Q: The target is Immunity protein 50 of a Streptomyces polymorphic toxin system, or possibly one domain of it: MELINLSDEEQGVVVRILRGGKFGEQPEYDFLEAEIIVSSHFAQGRLDLSISGYDLEVWRALLVSLSSGRSVTWLESGRSPRLIVNPEGDSGCAEISVYDAPVSQIEVTVPVSIDANWISRHRSKLDAIEREFPLI

The starting binder is a nanobody, numbered sequentially: QVQLVESGGGLVQAGGSLRLSCAASGYTFKHRPVGWYRQAPGKERELVAGISGGRDKTYYADSVKGRFTISRDNAKNTVYLQMNSLKPEDTAVYYCAARAYRASEGDYWGQGTQVTVSS

Where do they meet?

A: The site centers on the target's strand from Asp48 to Ile51, with aromatic Phe23 and Phe31, acidic Asp30, Glu33, Asp55 and Asp100, and a loop carrying Arg79. The binder's CDR3 pairs backbone to backbone with target Ser50, flanked by CDR1 and CDR2. Every structure, gain, loss and tie here is a computational estimate, not a measurement.

Q: The first trial combines S52V and R55H in CDR2 with A100Y in CDR3. Binder Ser52 rests on target Ile136, Arg55 forms a salt bridge with Glu57, and Ala100 grazes Ser50. Do these mutations reduce predicted binding?

A: Yes, they reduce it. Val52 adds contact with target Asp30, His55 hydrogen-bonds to Glu57, and Tyr100 reaches Phe31 and Glu33. Binder Arg99 loses its salt bridge to Glu33, perhaps displaced by the tyrosine, though no mutation is isolated.

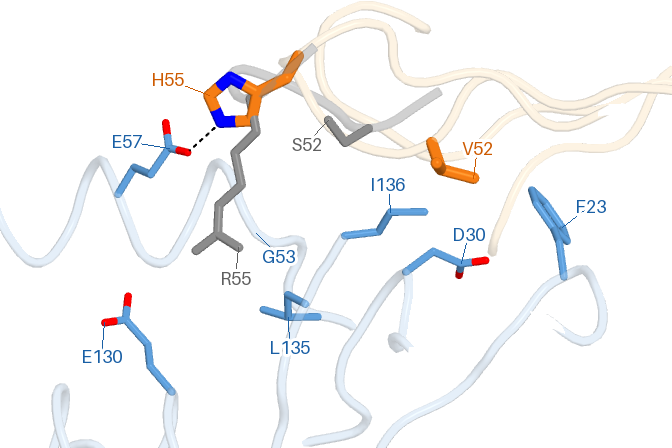
R55H and S52V near target Asp30, Glu57 and Ile136, with old side chains gray, new ones orange and target residues blue. The close-ups each come from a single predicted structure, whose polar contacts are dashed; the description keeps to bonds found in a majority of the models.

Q: In CDR1, His31 lies against target Tyr54, its backbone bonded to Ser52. Would swapping the running best for the H31R variant improve our hit?

A: No, it's a lateral change in the predictions, so the start stays. Arg31 repeats those contacts, and its charge finds no partner here.

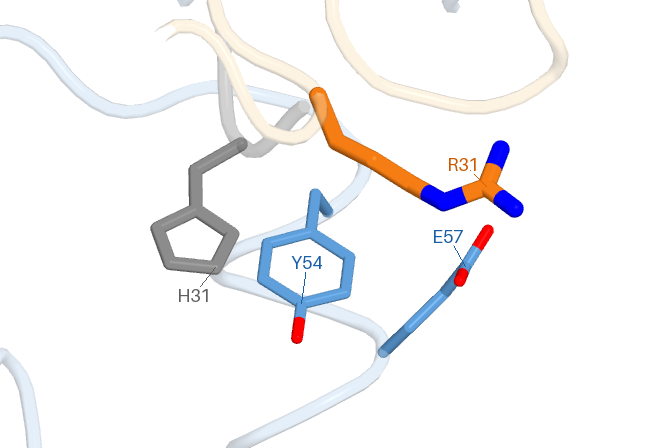
H31R with target Tyr54 and Glu57.

Q: Binder Arg55 pairs with target Glu57, while Arg102 in CDR3 pairs with Asp48 and Asp100 and touches Pro81. Is the R55K, R102Y variant predicted to bind more strongly?

A: Yes, it appears to, and it becomes the running best. Lys55 only brushes Glu57, but Tyr102 lies against target Arg79, Ser80, Pro81 and Val103 and hydrogen-bonds to Asp100. A ring may suit this partly nonpolar patch better than a charge, although both mutations arrive together.

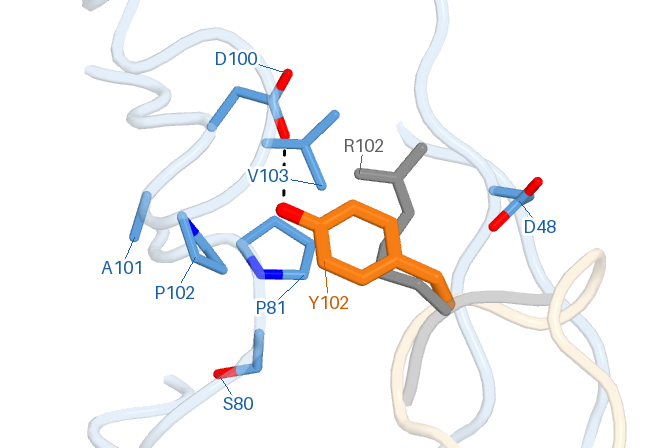
R102Y among target Asp48, Pro81, Asp100 and Val103.

Q: Next come S52G, Y102S and E105L. Binder Ser52 bonds to target Ile136, Tyr102 covers the Pro81 patch, and Glu105 pairs with Arg79. I need a binder at least as good as the running best. Does this clear the bar?

A: No, it is predicted to fall far short. Gly52 hardly reaches Ile136, Ser102 makes only a hydrogen bond to target Ala101's backbone, and Leu105 trades the salt bridge for contact with Pro102 and Val103. Any of these could contribute.

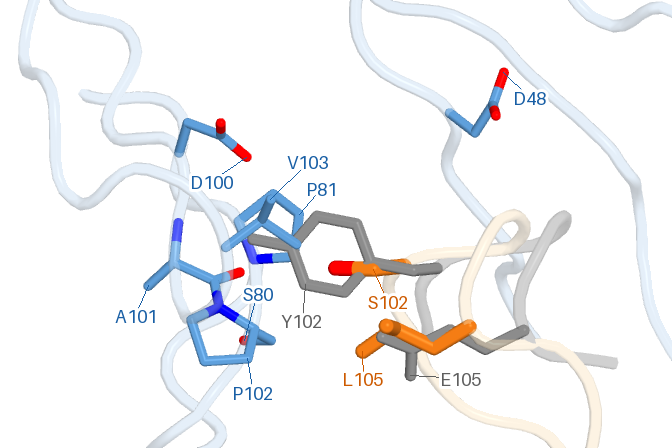
Y102S and E105L near target Pro81, Pro102 and Val103.

Q: Gain, loss or no change from Y102S alone, replacing the ring on that patch?

A: A large predicted loss. Ser102 touches only target Pro81, and the Asp100 bond is gone. Serine keeps a hydroxyl, so the ring's area and reach probably matter.

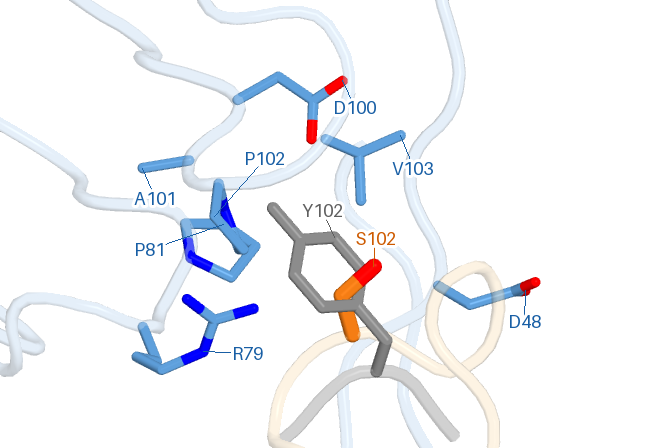
Y102S with target Arg79, Pro81, Asp100 and Val103.

Q: Binder Arg99 lies on target Phe23 and Phe31 and bonds to Glu33 and Ser50. Ala103 touches Asp48 and Leu49, its backbone bonded to Asp48. Suppose R99K and A103P were introduced. What would happen to binding?

A: It would probably weaken, according to the model. Both keep their packing but lose those bonds, and binder Ser104 releases Asp48. Lysine lacks arginine's forked tip and proline has no backbone NH, so either could be responsible.

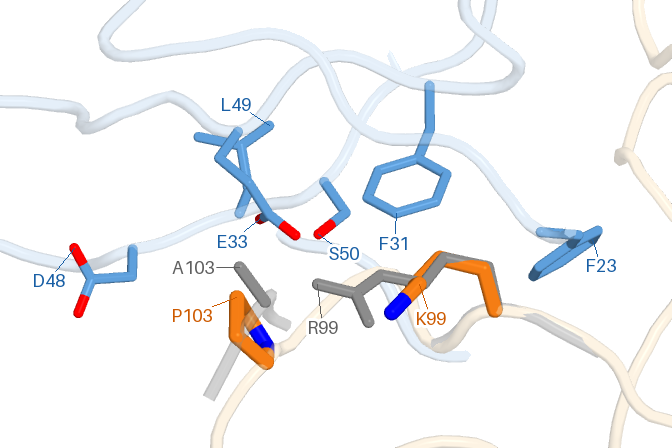
R99K and A103P near target Phe31, Glu33, Asp48 and Ser50.

Q: Binder Ser104 hydrogen-bonds to target Asp48 through both backbone and side chain. Does S104P reduce predicted binding?

A: Yes, sharply. Pro104 merely rests against Asp48, and binder Tyr102 loses Arg79, Ser80 and Asp100. Proline cannot donate hydrogen bonds, and its rigidity may also distort the loop.

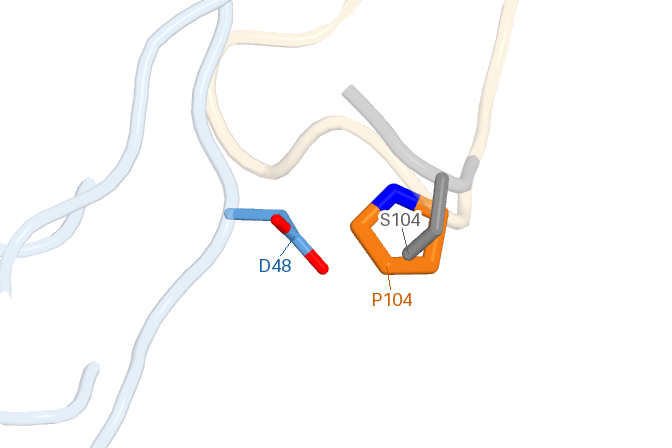
S104P beside target Asp48.

Q: Binder Arg32 bonds to target Ser50's backbone and pairs with Asp55, while Arg99 spans the phenylalanines and Glu33. Would swapping the running best for the R32Y, R99G variant improve our hit?

A: No, it's a major predicted setback. The model finds no reliable placement, leaving no new contacts to interpret. Removing both positive charges from an acidic site is a plausible cause.

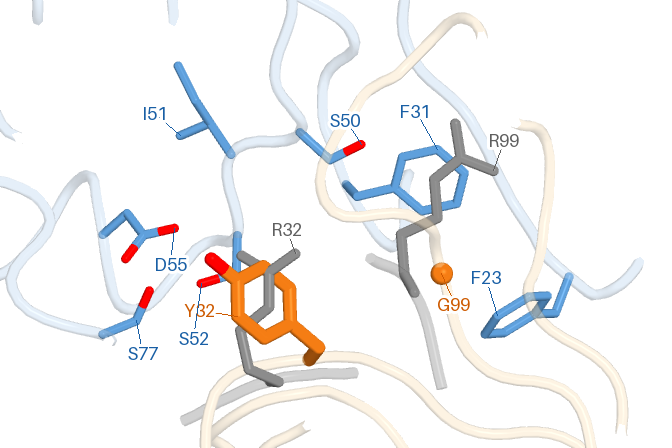
R32Y and R99G with target Phe23, Phe31, Ser50 and Asp55.

Q: R32H changes only the arginine at target Ser50 and Asp55. Is this variant predicted to bind more strongly?

A: No, it appears to bind more weakly. His32 just skims target Ser52 and Asp55. The shorter, mostly neutral ring seems unable to reach the Ser50 backbone, and nothing takes over the salt bridge.

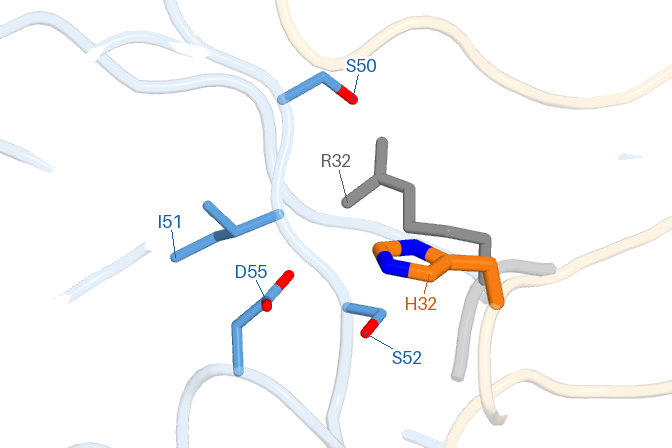
R32H near target Ser50, Ser52 and Asp55.

Q: Binder Tyr101 pairs with target Ser50's backbone and contacts Ser77 and Ser80, while Ser104 holds Asp48. Does the Y101R, S104V variant at least equal the running best?

A: No, it is predicted to fall short. Arg101 keeps the backbone pairing and gains a salt bridge to target Asp55, but Val104 makes no lasting contact. Losing the Asp48 bonds may outweigh the gain, or arginine may sit poorly near target Arg79.

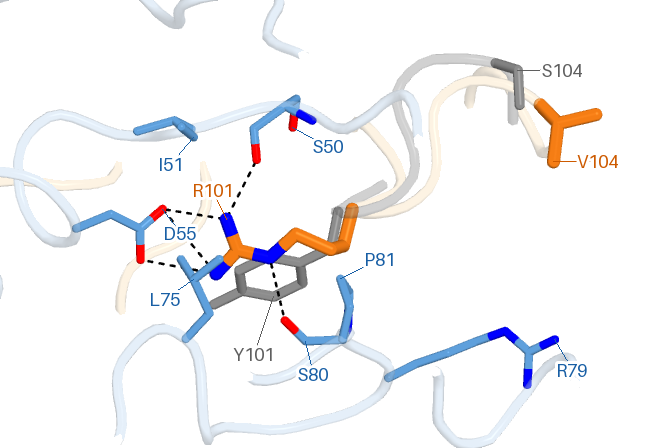
Y101R and S104V with target Ser50, Asp55, Arg79 and Ser80.

Q: Gain, loss or no change from Y101E, replacing that tyrosine beside target Ser77 and Ser80?

A: No predicted change, and the running best stays. Glu101 keeps the Ser50 pairing, touches Arg79 and Ser80, and bonds to Arg79's backbone. The ring appears dispensable.

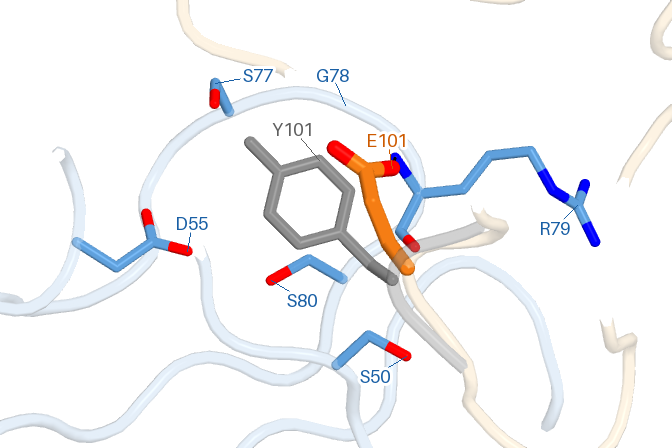
Y101E near target Ser50, Arg79 and Ser80.

Q: Suppose Y101D replaced the same tyrosine. What would happen to binding?

A: It is predicted to improve, and the mutation is carried forward. Asp101 keeps the Ser50 pairing and nestles against target Arg79 and Ser80, while binder Arg32 lets go of Ser50 and Asp55. A short acid may fit well beside the positive Arg79, but the contacts don't clearly explain its edge over glutamate.

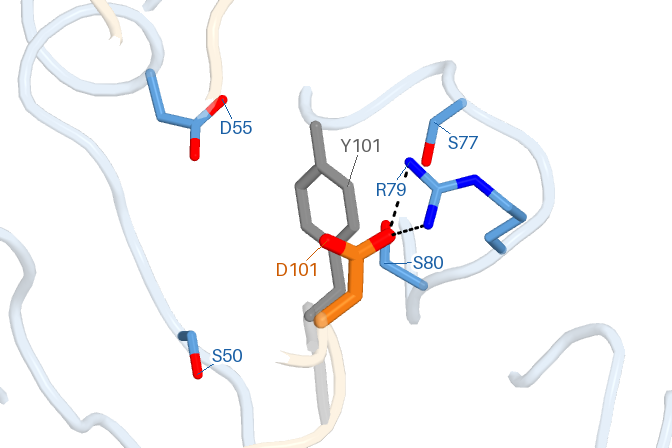
Y101D with target Ser50, Ser77, Arg79 and Ser80.

Q: Binder Lys55 only brushes target Glu57. Does K55H reduce predicted binding?

A: No, binding holds, and the running best is unchanged. His55 touches and hydrogen-bonds to Glu57, a contact that seems worth little.

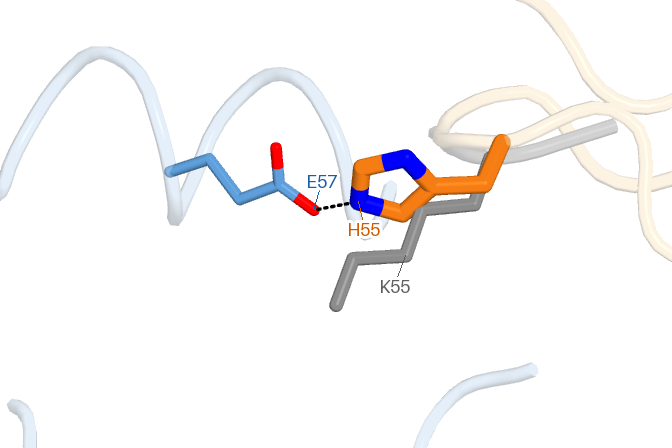
K55H beside target Glu57.

Q: Binder His31 contacts target Ser52 and Tyr54, Arg32 now bonds to Ser77, and Lys55 skims Glu57. Would swapping the running best for the H31R, R32Q, K55G variant improve our hit?

A: Yes, a predicted improvement, and all three are kept. Arg31 pairs with target Asp55 and bonds to Ser80 and the backbones of Ser50 and Leu75. Gln32 also bonds to Ser50's backbone, while Gly55 has no stable contact. Since H31R was neutral earlier, it may need the room left by replacing Tyr101 or Arg32, though credit can't be divided.

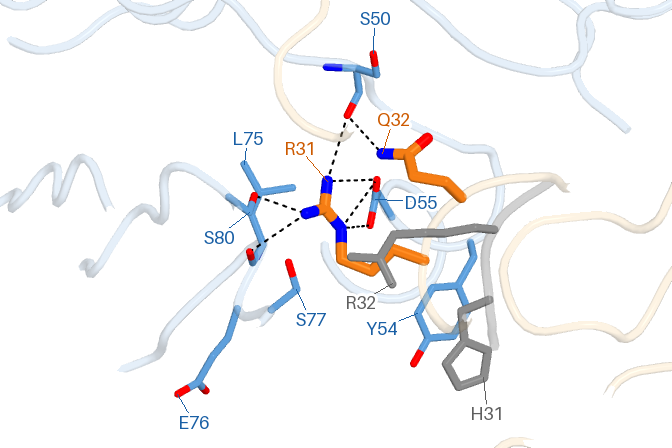
H31R and R32Q among target Ser50, Tyr54, Asp55 and Leu75.

Q: Binder Tyr59, in CDR2, lies on target Gln26, Asp30 and Ile136. Arg99 holds Phe31, Glu33 and Ser50, and Tyr102 covers the Pro81 patch. Is the Y59S, R99H, Y102N variant predicted to bind more strongly?

A: No, it appears far weaker. Ser59 loses touch, His99 replaces the Glu33 salt bridge with a hydrogen bond, and Asn102 only grazes its neighbors. Shrinking residue 102 echoes Y102S, but the other mutations may contribute.

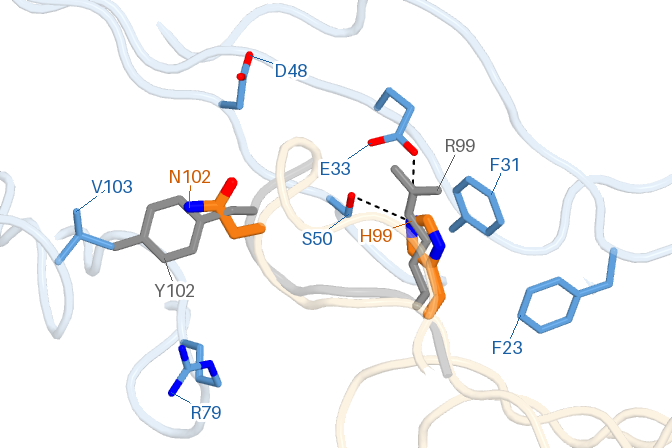
Y102N and R99H near target Phe31, Glu33, Arg79 and Val103.

Q: Binder Gly26, in CDR1, just reaches target Arg79, Tyr59 bonds to Asp30, and Arg99 pairs with Glu33. Does the G26Y, Y59D, R99D variant at least equal the running best?

A: No, it is predicted to fall far short, with no dependable complex. The new aspartates would face target Asp30 and Glu33, so repulsion is a reasonable guess.

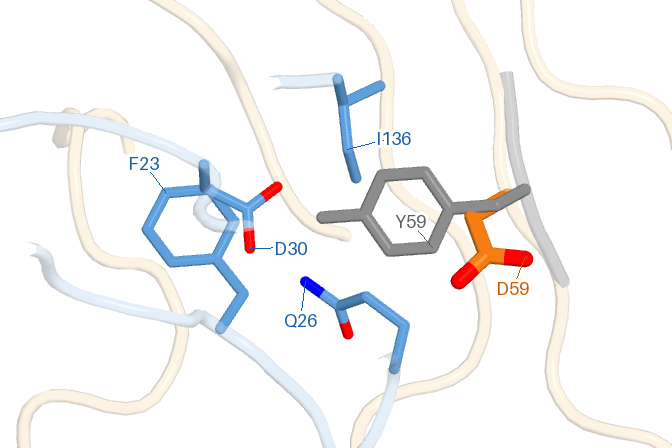
Y59D near target Gln26, Asp30 and Ile136, with the variant laid onto the earlier design's pose.

Q: Binder Ala103 sits against target Glu33, Asp48 and Leu49, and Glu105 pairs with Arg79. Gain, loss or no change from A103H with E105R?

A: A large predicted loss, and the binder's position is uncertain. Histidine may crowd alanine's niche, and Arg105 would put a like charge by Arg79.

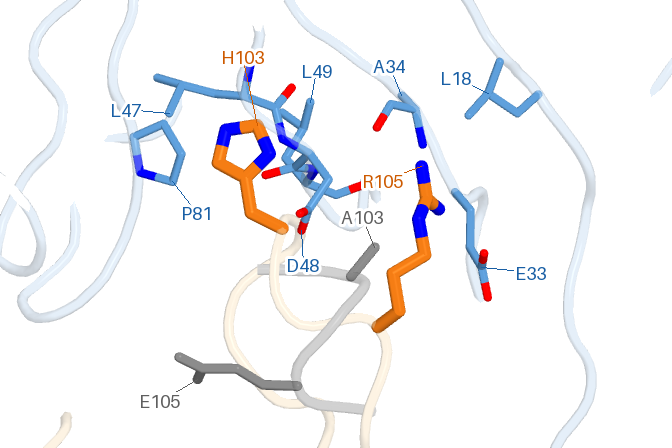
A103H and E105R near target Glu33, Asp48 and Leu49, with the variant laid onto the earlier design's pose.

Q: Binder Tyr102 covers the Pro81 patch and bonds to target Asp100, while Glu105 pairs with Arg79. Suppose Y102R and E105L were introduced. What would happen to binding?

A: It is predicted to weaken greatly, again without a trustworthy placement. The start accommodates Arg102, so arginine alone may not explain this. Losing the ring and the Arg79 salt bridge together might.

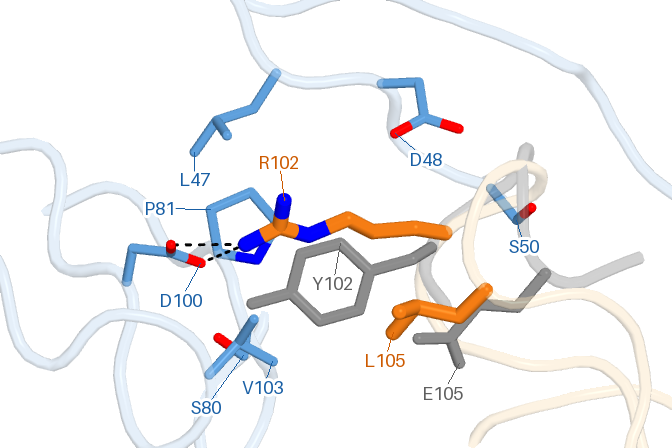
Y102R and E105L with target Asp48, Pro81, Asp100 and Val103.

Q: Which design comes out best overall?

A: The one carrying H31R, R32Q, R55G, Y101D and R102Y relative to the start. It is predicted to bind far better, with a confidently modelled interface: QVQLVESGGGLVQAGGSLRLSCAASGYTFKRQPVGWYRQAPGKERELVAGISGGGDKTYYADSVKGRFTISRDNAKNTVYLQMNSLKPEDTAVYYCAARADYASEGDYWGQGTQVTVSS

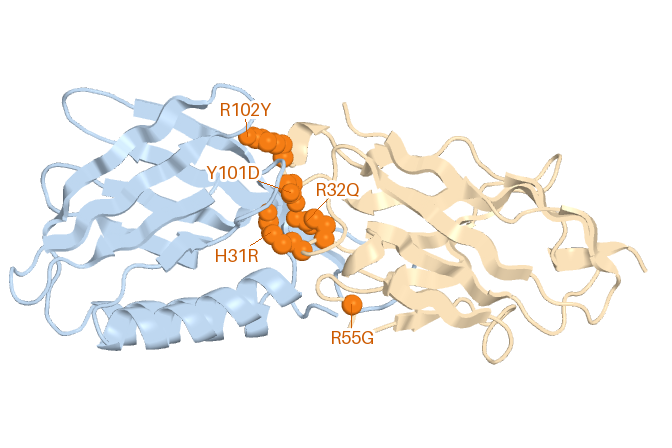
The final complex, with the target pale blue, the binder pale orange and side chains that differ from the start as orange spheres.

Q: What does this target want from a binder?

A: The predictions favor a CDR3 fitted along target Asp48 to Ser50, with a short acid at binder position 101, tyrosine at 102 over the Pro81 patch, and serine at 104 bonding to Asp48. Arg31 and Gln32 work together with that loop, reaching target Asp55 and Ser50. Binder position 55 seems tolerant.

On evidence from combined mutations only, they also favor keeping binder Arg99 for target Glu33, Tyr59 for Asp30 and Ile136, a small Ala103, and Glu105 for Arg79. They argue against shrinking residue 102, putting proline where the backbone bonds to Asp48, and placing like charges opposite target Asp30, Glu33 or Arg79.